User: What is the target, and where does the binder sit?

Reply: It is the protein component of ribonuclease P from Bacillota, an enzyme that trims precursor tRNAs. The binder, a nanobody, sits against two helices and the neighbouring strands and loops, where arginines surround hydrophobic side chains. All structures and binding outcomes here are computed, not measured.

User: The target sequence is MERMRRRADFRRCYRNGQKLGGRWMVLHLLARHAEGPGVLRVGFTVSRRVGKAVVRNRVKRRLRESLRRWVMGLSLAGDLVVAARPPAAGASYGDLDEEMGRLLRKAVRLGGAQRGGEGEGPV
The starting nanobody, numbered sequentially along its chain, is QVQLQESGGGLVQAGGSLRLSCTVSGRGFELAPVGWFRQAAGKGREFVAAMYFLVDQTYHTDSVKGRFTISKDSAKNTMYLQMNSLKPEDTAVYYCAHGYSISFSSNPKYYGNWGQGTQVTVSS

The predicted pose of the binder on its target:
């Protein structure tokens, strides 16, 4: 899991990524095929509407830790932006972690079944 | 890391059947497709079939259509390949593999975690 650094990468993910909304966060996932070990580039957006800097940094740290634990040990590749919604300031870590997993699984249910890769479609 | 272990290979006569199993472990393994590939002597890895644990979507290559069926037991984190009407041409090492992306692909270069393989030998 690597840090997304460029604003252009965030904008591309917002524009072209699959949007998955929840109570406390929104995911923008742009899946990518890669040769070799997969690299997930991740950006976190926590606006000033969430709270003061201490609160925003805490929310960002919790979202990063939750995502890391969900994707740890996977070879997943792509670009992902996690955008905190204002209610995230008051959410427990357990609530954020459960929603992170739910939205990642929803991405599979909505995208993986409907997209063909290179090669063959359904038999 | 997602880990995969195949079993169920062996020697069988043409026209016979085998069932391969692939046990998958690792948190979040269901976030990408799992597939069967095969490698005959002197050849590259060839796509056979793939599926997702989270949805009822399957994929098969044309040469095995109607003879091979991919399935799952989600309670056991296990993918199966039922191989019927086996032909000598089906002789290969069969691998299960876990994809890099939530998107399906039949290309082995888009799979990052591989089992060690199980030999299937079909005699005349």

The first round changes Y to P at position 52 and L to F at position 54, in CDR2. Y52 packs against target V108 and G112 and hydrogen-bonds to the latter's backbone; L54 contacts target R105 and V108. Is this variant going to bind worse?

Reply: Yes, worse in the prediction, with no reliable pose. Proline cannot supply the tyrosine's hydrogen bond and constrains the loop, while phenylalanine may crowd the helix. Either could be responsible.

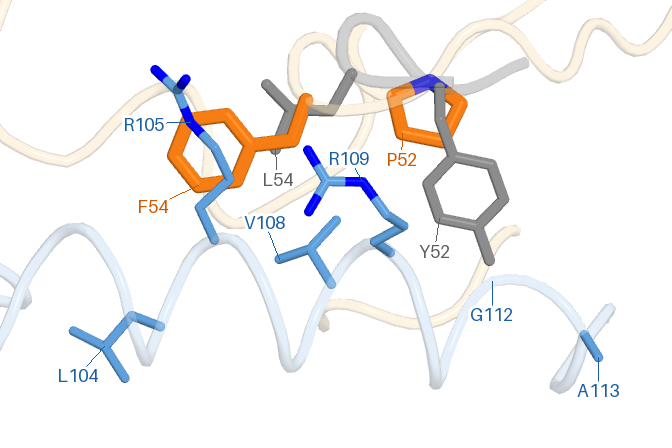
Y to P at position 52 and L to F at position 54 near target R105, V108 and G112, with old side chains gray, new ones orange and target residues blue. Here and below, any dashes link polar atoms that lie close in one sampled model; only those that persist from model to model count as bonds in the text.

User: Next come V to W at position 55, which rests on target R109, and G to H at position 112, a CDR3 residue without steady contact. Do they reduce the binder's hold?

Reply: Yes, the predicted hold is greatly reduced, and the placement becomes uncertain. Tryptophan may be too bulky here, or the binder's CDR3 may need its flexible glycine.

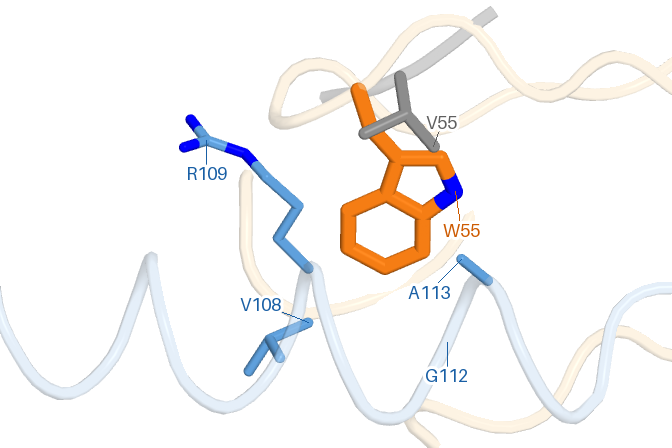
V to W at position 55, beside target V108, R109 and A113.

User: Take R to K at position 27 and L to E at position 31, in CDR1. R27 contacts target R69 and W70 and forms a salt bridge with D97; L31 nestles among target L74, L104, R105 and V108. Would this outcompete the incumbent, the best design so far?

Reply: No, it is predicted to lose heavily, without a settled pose. Lysine keeps the positive charge, so I suspect the glutamate more: burying charge among hydrophobic side chains is costly.

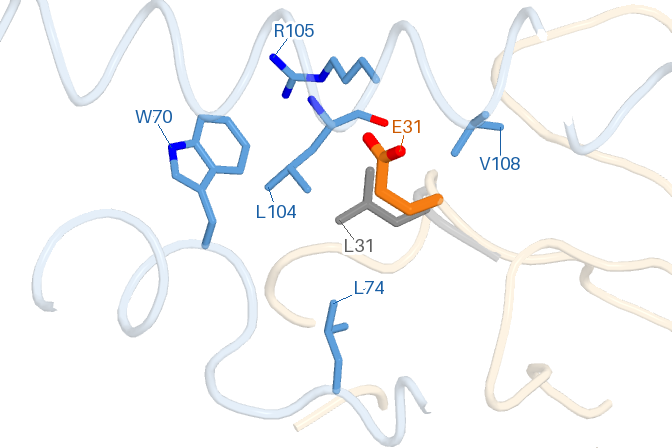
L to E at position 31, overlaid on the incumbent's pose near target L74, L104 and V108.

User: At those same contacts, try R to N at position 27 and L to D at position 31. Is that a weaker or stronger partner?

Reply: Much weaker, the modelling suggests, with no dependable pose. Asparagine cannot form the salt bridge to target D97, and aspartate again brings charge to the hydrophobic patch.

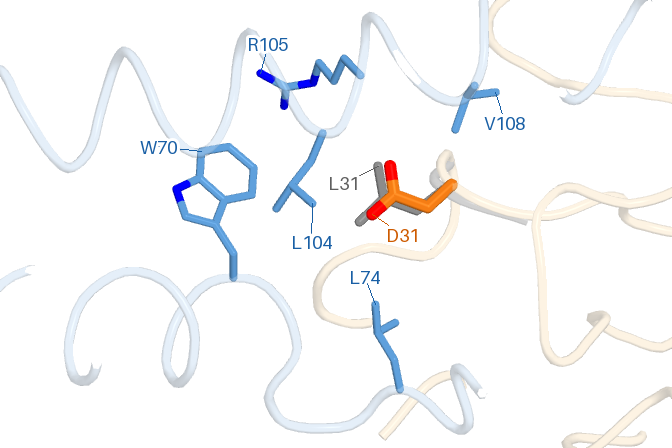
L to D at position 31, overlaid on the incumbent's pose near target L74, L104 and V108.

User: Judge E to G at position 30, which forms a salt bridge with target R105, plus V to L at position 55, on target R109. Does binding drop?

Reply: Yes, predicted binding drops, and the pose is unresolved. Glycine removes the charge pairing and may loosen CDR1, though the longer leucine could also fit poorly.

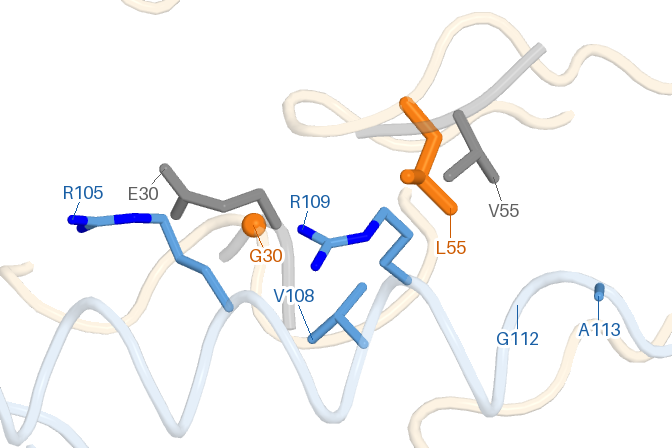
E to G at position 30 and V to L at position 55, near target R105 and R109.

User: Consider L to K at position 31, in the patch around target L104, and V to M at position 55, against target R109. Will this bind worse?

Reply: Yes, far worse by prediction, with no clear placement. The patch probably tolerates positive charge no better than negative, especially with target R105 nearby. Methionine's share is unknown.

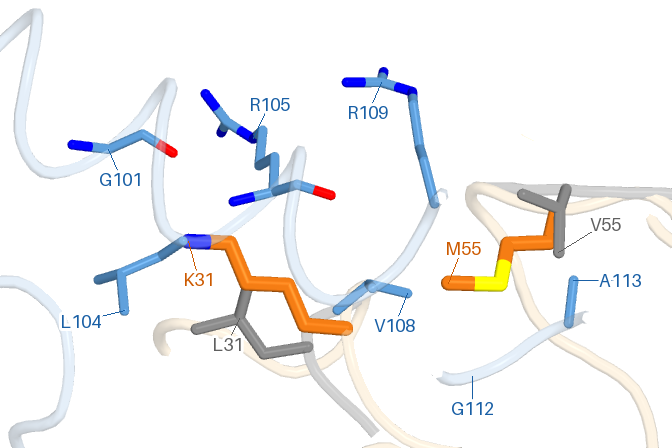
L to K at position 31 and V to M at position 55, overlaid on the incumbent's pose near target L104, R105 and R109.

User: Now T to K at position 58, a CDR2 residue with no lasting contact, and S to W at position 103, which hydrogen-bonds from CDR3 to target R115. Is the hold reduced?

Reply: No, the predicted hold is about the same, so the incumbent stays. Binder K58 makes no steady contact either, while W103 lies against target A31, H33, G111 and Q114. There seems to be room for bulk, with packing perhaps offsetting the lost hydrogen bond.

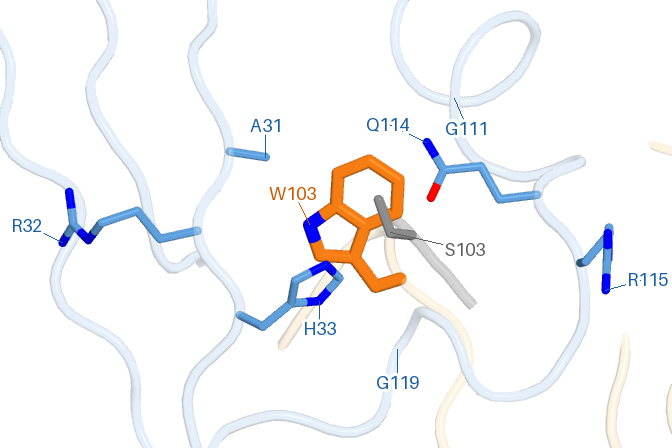
S to W at position 103, among target A31, H33, Q114 and R115.

User: Would L to F at position 31, in the hydrophobic patch, with V to A at position 55, on target R109, outcompete the incumbent?

Reply: No, it is expected to lose. Binder F31 keeps the leucine's contacts and adds target W70, but A55 no longer holds R109. The lost packing may be the cost, or the ring may fit less well despite touching more.

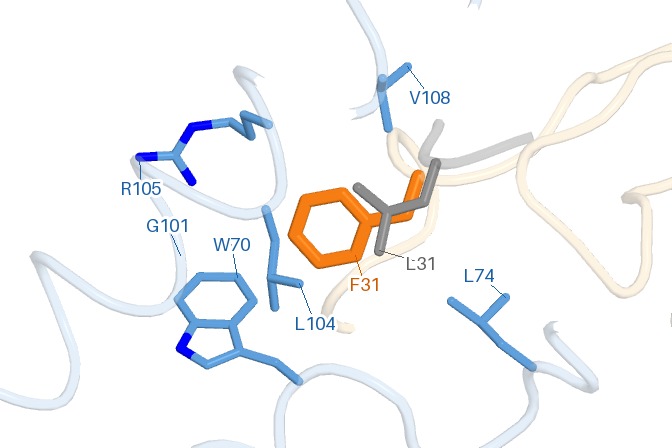
L to F at position 31, among target W70, L74, L104 and V108.

User: This round has Q to E at position 57, in CDR2, and N to T at position 113, in CDR3. The old residues only graze target A113 and S75, respectively. Weaker or stronger?

Reply: Stronger, it is predicted, and this becomes the incumbent, carrying both edits forward. Neither new residue makes a steady contact, so contacts do not explain the gain. An added negative charge might suit this arginine-rich target.

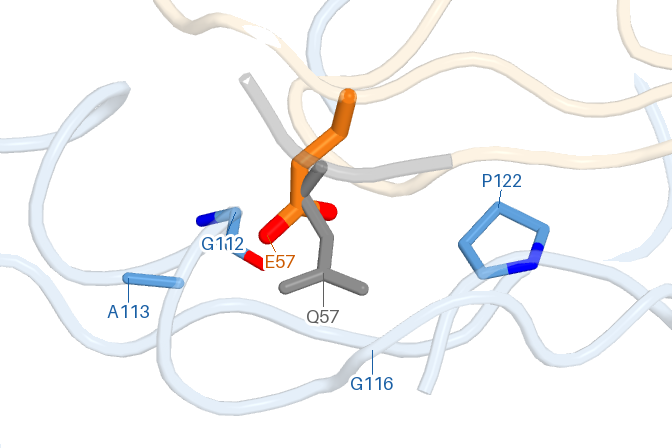
Q to E at position 57, near target G112, A113 and G116.

User: Judge L to D at position 31, in the patch around target L104, with S to D at position 105, which brushes target G119 from CDR3. Does binding drop?

Reply: Yes, computed binding drops steeply, and no pose is trustworthy. Negative charge is apparently no general remedy. Burying binder D31 is the likelier problem and obscures any effect of D105.

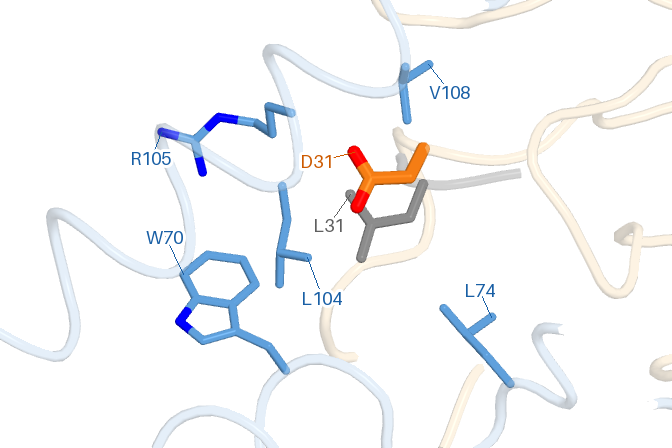
L to D at position 31, overlaid on the incumbent's pose near target L74, L104 and R105.

User: What about R to Y at position 27, which contacts target R69, W70 and D97, and G to D at position 28, which skims target W70 and L74? Will it bind worse?

Reply: Yes, the prediction is far worse, with an uncertain pose. Tyrosine removes the like-charge pairing with target R69, but also the salt bridge to D97. Aspartate may also strain CDR1 or sit badly beside hydrophobic neighbours.

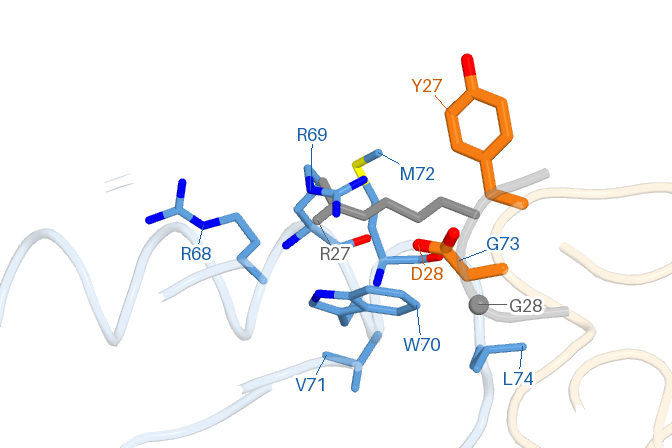
R to Y at position 27 and G to D at position 28, near target R69, W70 and L74.

User: Next are Y to H at position 59, in CDR2 without steady contact, and F to S at position 104, in CDR3 against target G119. Do they loosen the hold?

Reply: No, the modelled hold is essentially unaffected, and neither edit is kept. Binder H59 just reaches target G116, and S104 grazes R115. Both positions seem peripheral in this design.

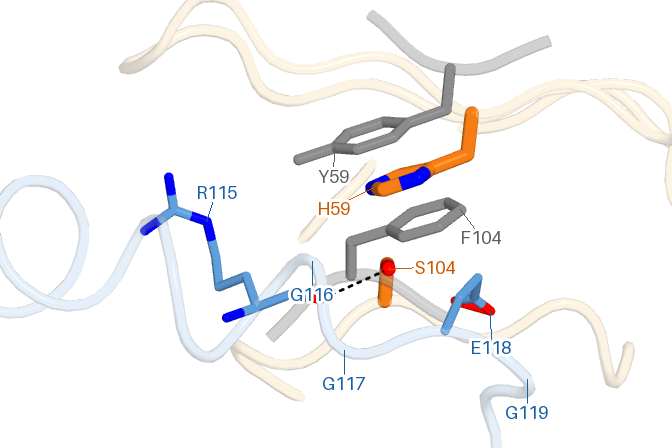
Y to H at position 59 and F to S at position 104, near target R115, G116 and G119.

User: Try L to M at position 31, in the hydrophobic patch, and L to V at position 54. L54 now packs against target R105, V108 and R109, and its backbone hydrogen-bonds to R109. Would this beat the incumbent?

Reply: No, it is predicted to lose by a wide margin, with no reliable pose. Both replacements are hydrophobic, so shape probably matters too: methionine is more flexible than leucine, and valine has less reach.

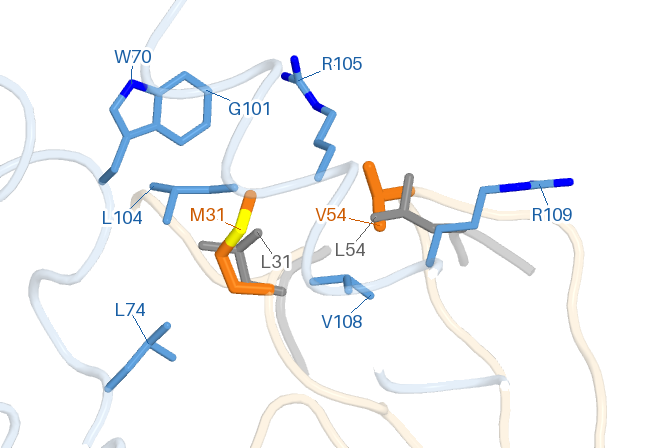
L to M at position 31 and L to V at position 54, near target L104, R105, V108 and R109.

User: Pair L to D at position 31, in that same patch, with I to W at position 102, which touches target V108 from CDR3. Weaker or stronger?

Reply: Far weaker, the prediction indicates, and its placement is unclear. Every variant with binder D31 has fared similarly, so this says little about the tryptophan.

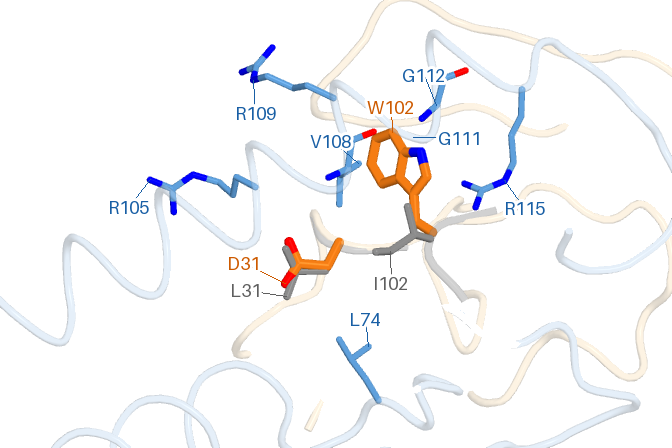
L to D at position 31 and I to W at position 102, overlaid on the incumbent's pose near target L74, R105 and V108.

User: Judge two CDR3 edits: S to L at position 103, which lacks steady contact in the incumbent, and Y to N at position 110, which rests on target A34. Does binding drop?

Reply: No, predicted binding climbs, and both edits enter the new incumbent. Binder L103 packs against target H33, and N110 hydrogen-bonds to the backbone of target G36. Either could help secure this loop. Since tryptophan at 103 also reached H33 without a net gain, that contact alone may not suffice.

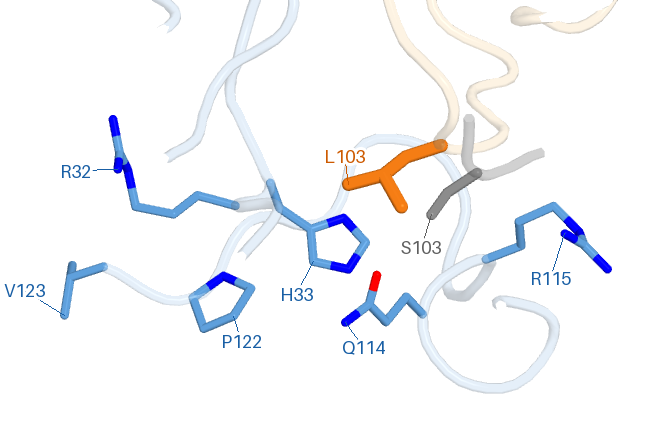
S to L at position 103, near target R32, H33 and R115.

User: Also in CDR3, take Y to H at position 100 and T to L at position 113. Y100 contacts target G36, P37 and S75, with a backbone hydrogen bond to S75; T113 has no steady partner. Will this bind worse?

Reply: No, better in the prediction, and it becomes the incumbent. Binder H100 packs along target G36 to G38 and hydrogen-bonds with G36, S75 and A77, while L113 lightly touches target G73 to S75. The smaller ring may let CDR3 settle closer, though the edits cannot be separated.

Elsewhere, binder V2 and S101 gain hydrogen bonds to the backbones of target G73 and R32, and I102 reaches target A31. Binder Y52 and E57 lose the packing and salt bridge they had acquired with target R115.

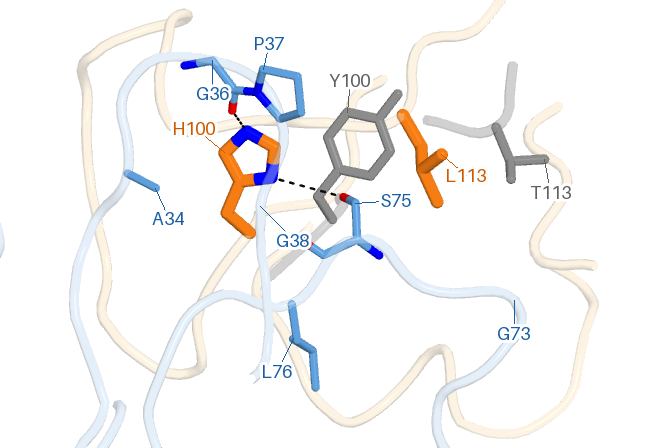
Y to H at position 100 and T to L at position 113, near target G36, P37, G73 and S75.

User: Which design is best overall?

Reply: That last incumbent, predicted to bind far better than the start, with a confidently modelled interface. It carries E57, H100, L103, N110 and L113: QVQLQESGGGLVQAGGSLRLSCTVSGRGFELAPVGWFRQAAGKGREFVAAMYFLVDETYHTDSVKGRFTISKDSAKNTMYLQMNSLKPEDTAVYYCAHGHSILFSSNPKNYGLWGQGTQVTVSS

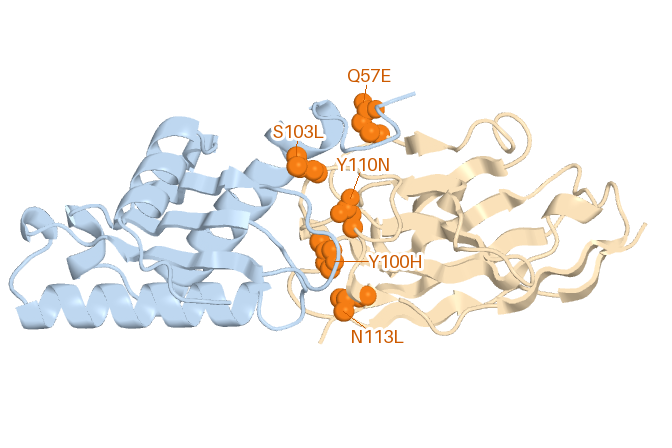
The final complex, with the target pale blue, the binder pale orange and side chains differing from the start as orange spheres.

User: What does this target want from a binder?

Reply: The predictions favor a close hydrophobic fit on its helices. Binder L31 sits among target L74, L104, R105 and V108, with Y52, L54, V55 and I102 covering the surface around target V108 and R109. Binder R27 supplies a long, positive side chain that lies on target W70 and pairs with D97.

On the target's loops, they favor hydrogen bonds to backbone, from binder H100 and N110, with hydrophobic L103 beside target H33. Binder positions 58, 59 and 104 appear tolerant.

They disfavor charge at binder position 31 most consistently, and every round altering 27, 52, 54 or 55 also lost ground. Since all edits came in pairs, these single-position lessons remain inferences. Overall, the predictions favor preserving the helix contacts and refining the edges, especially CDR3.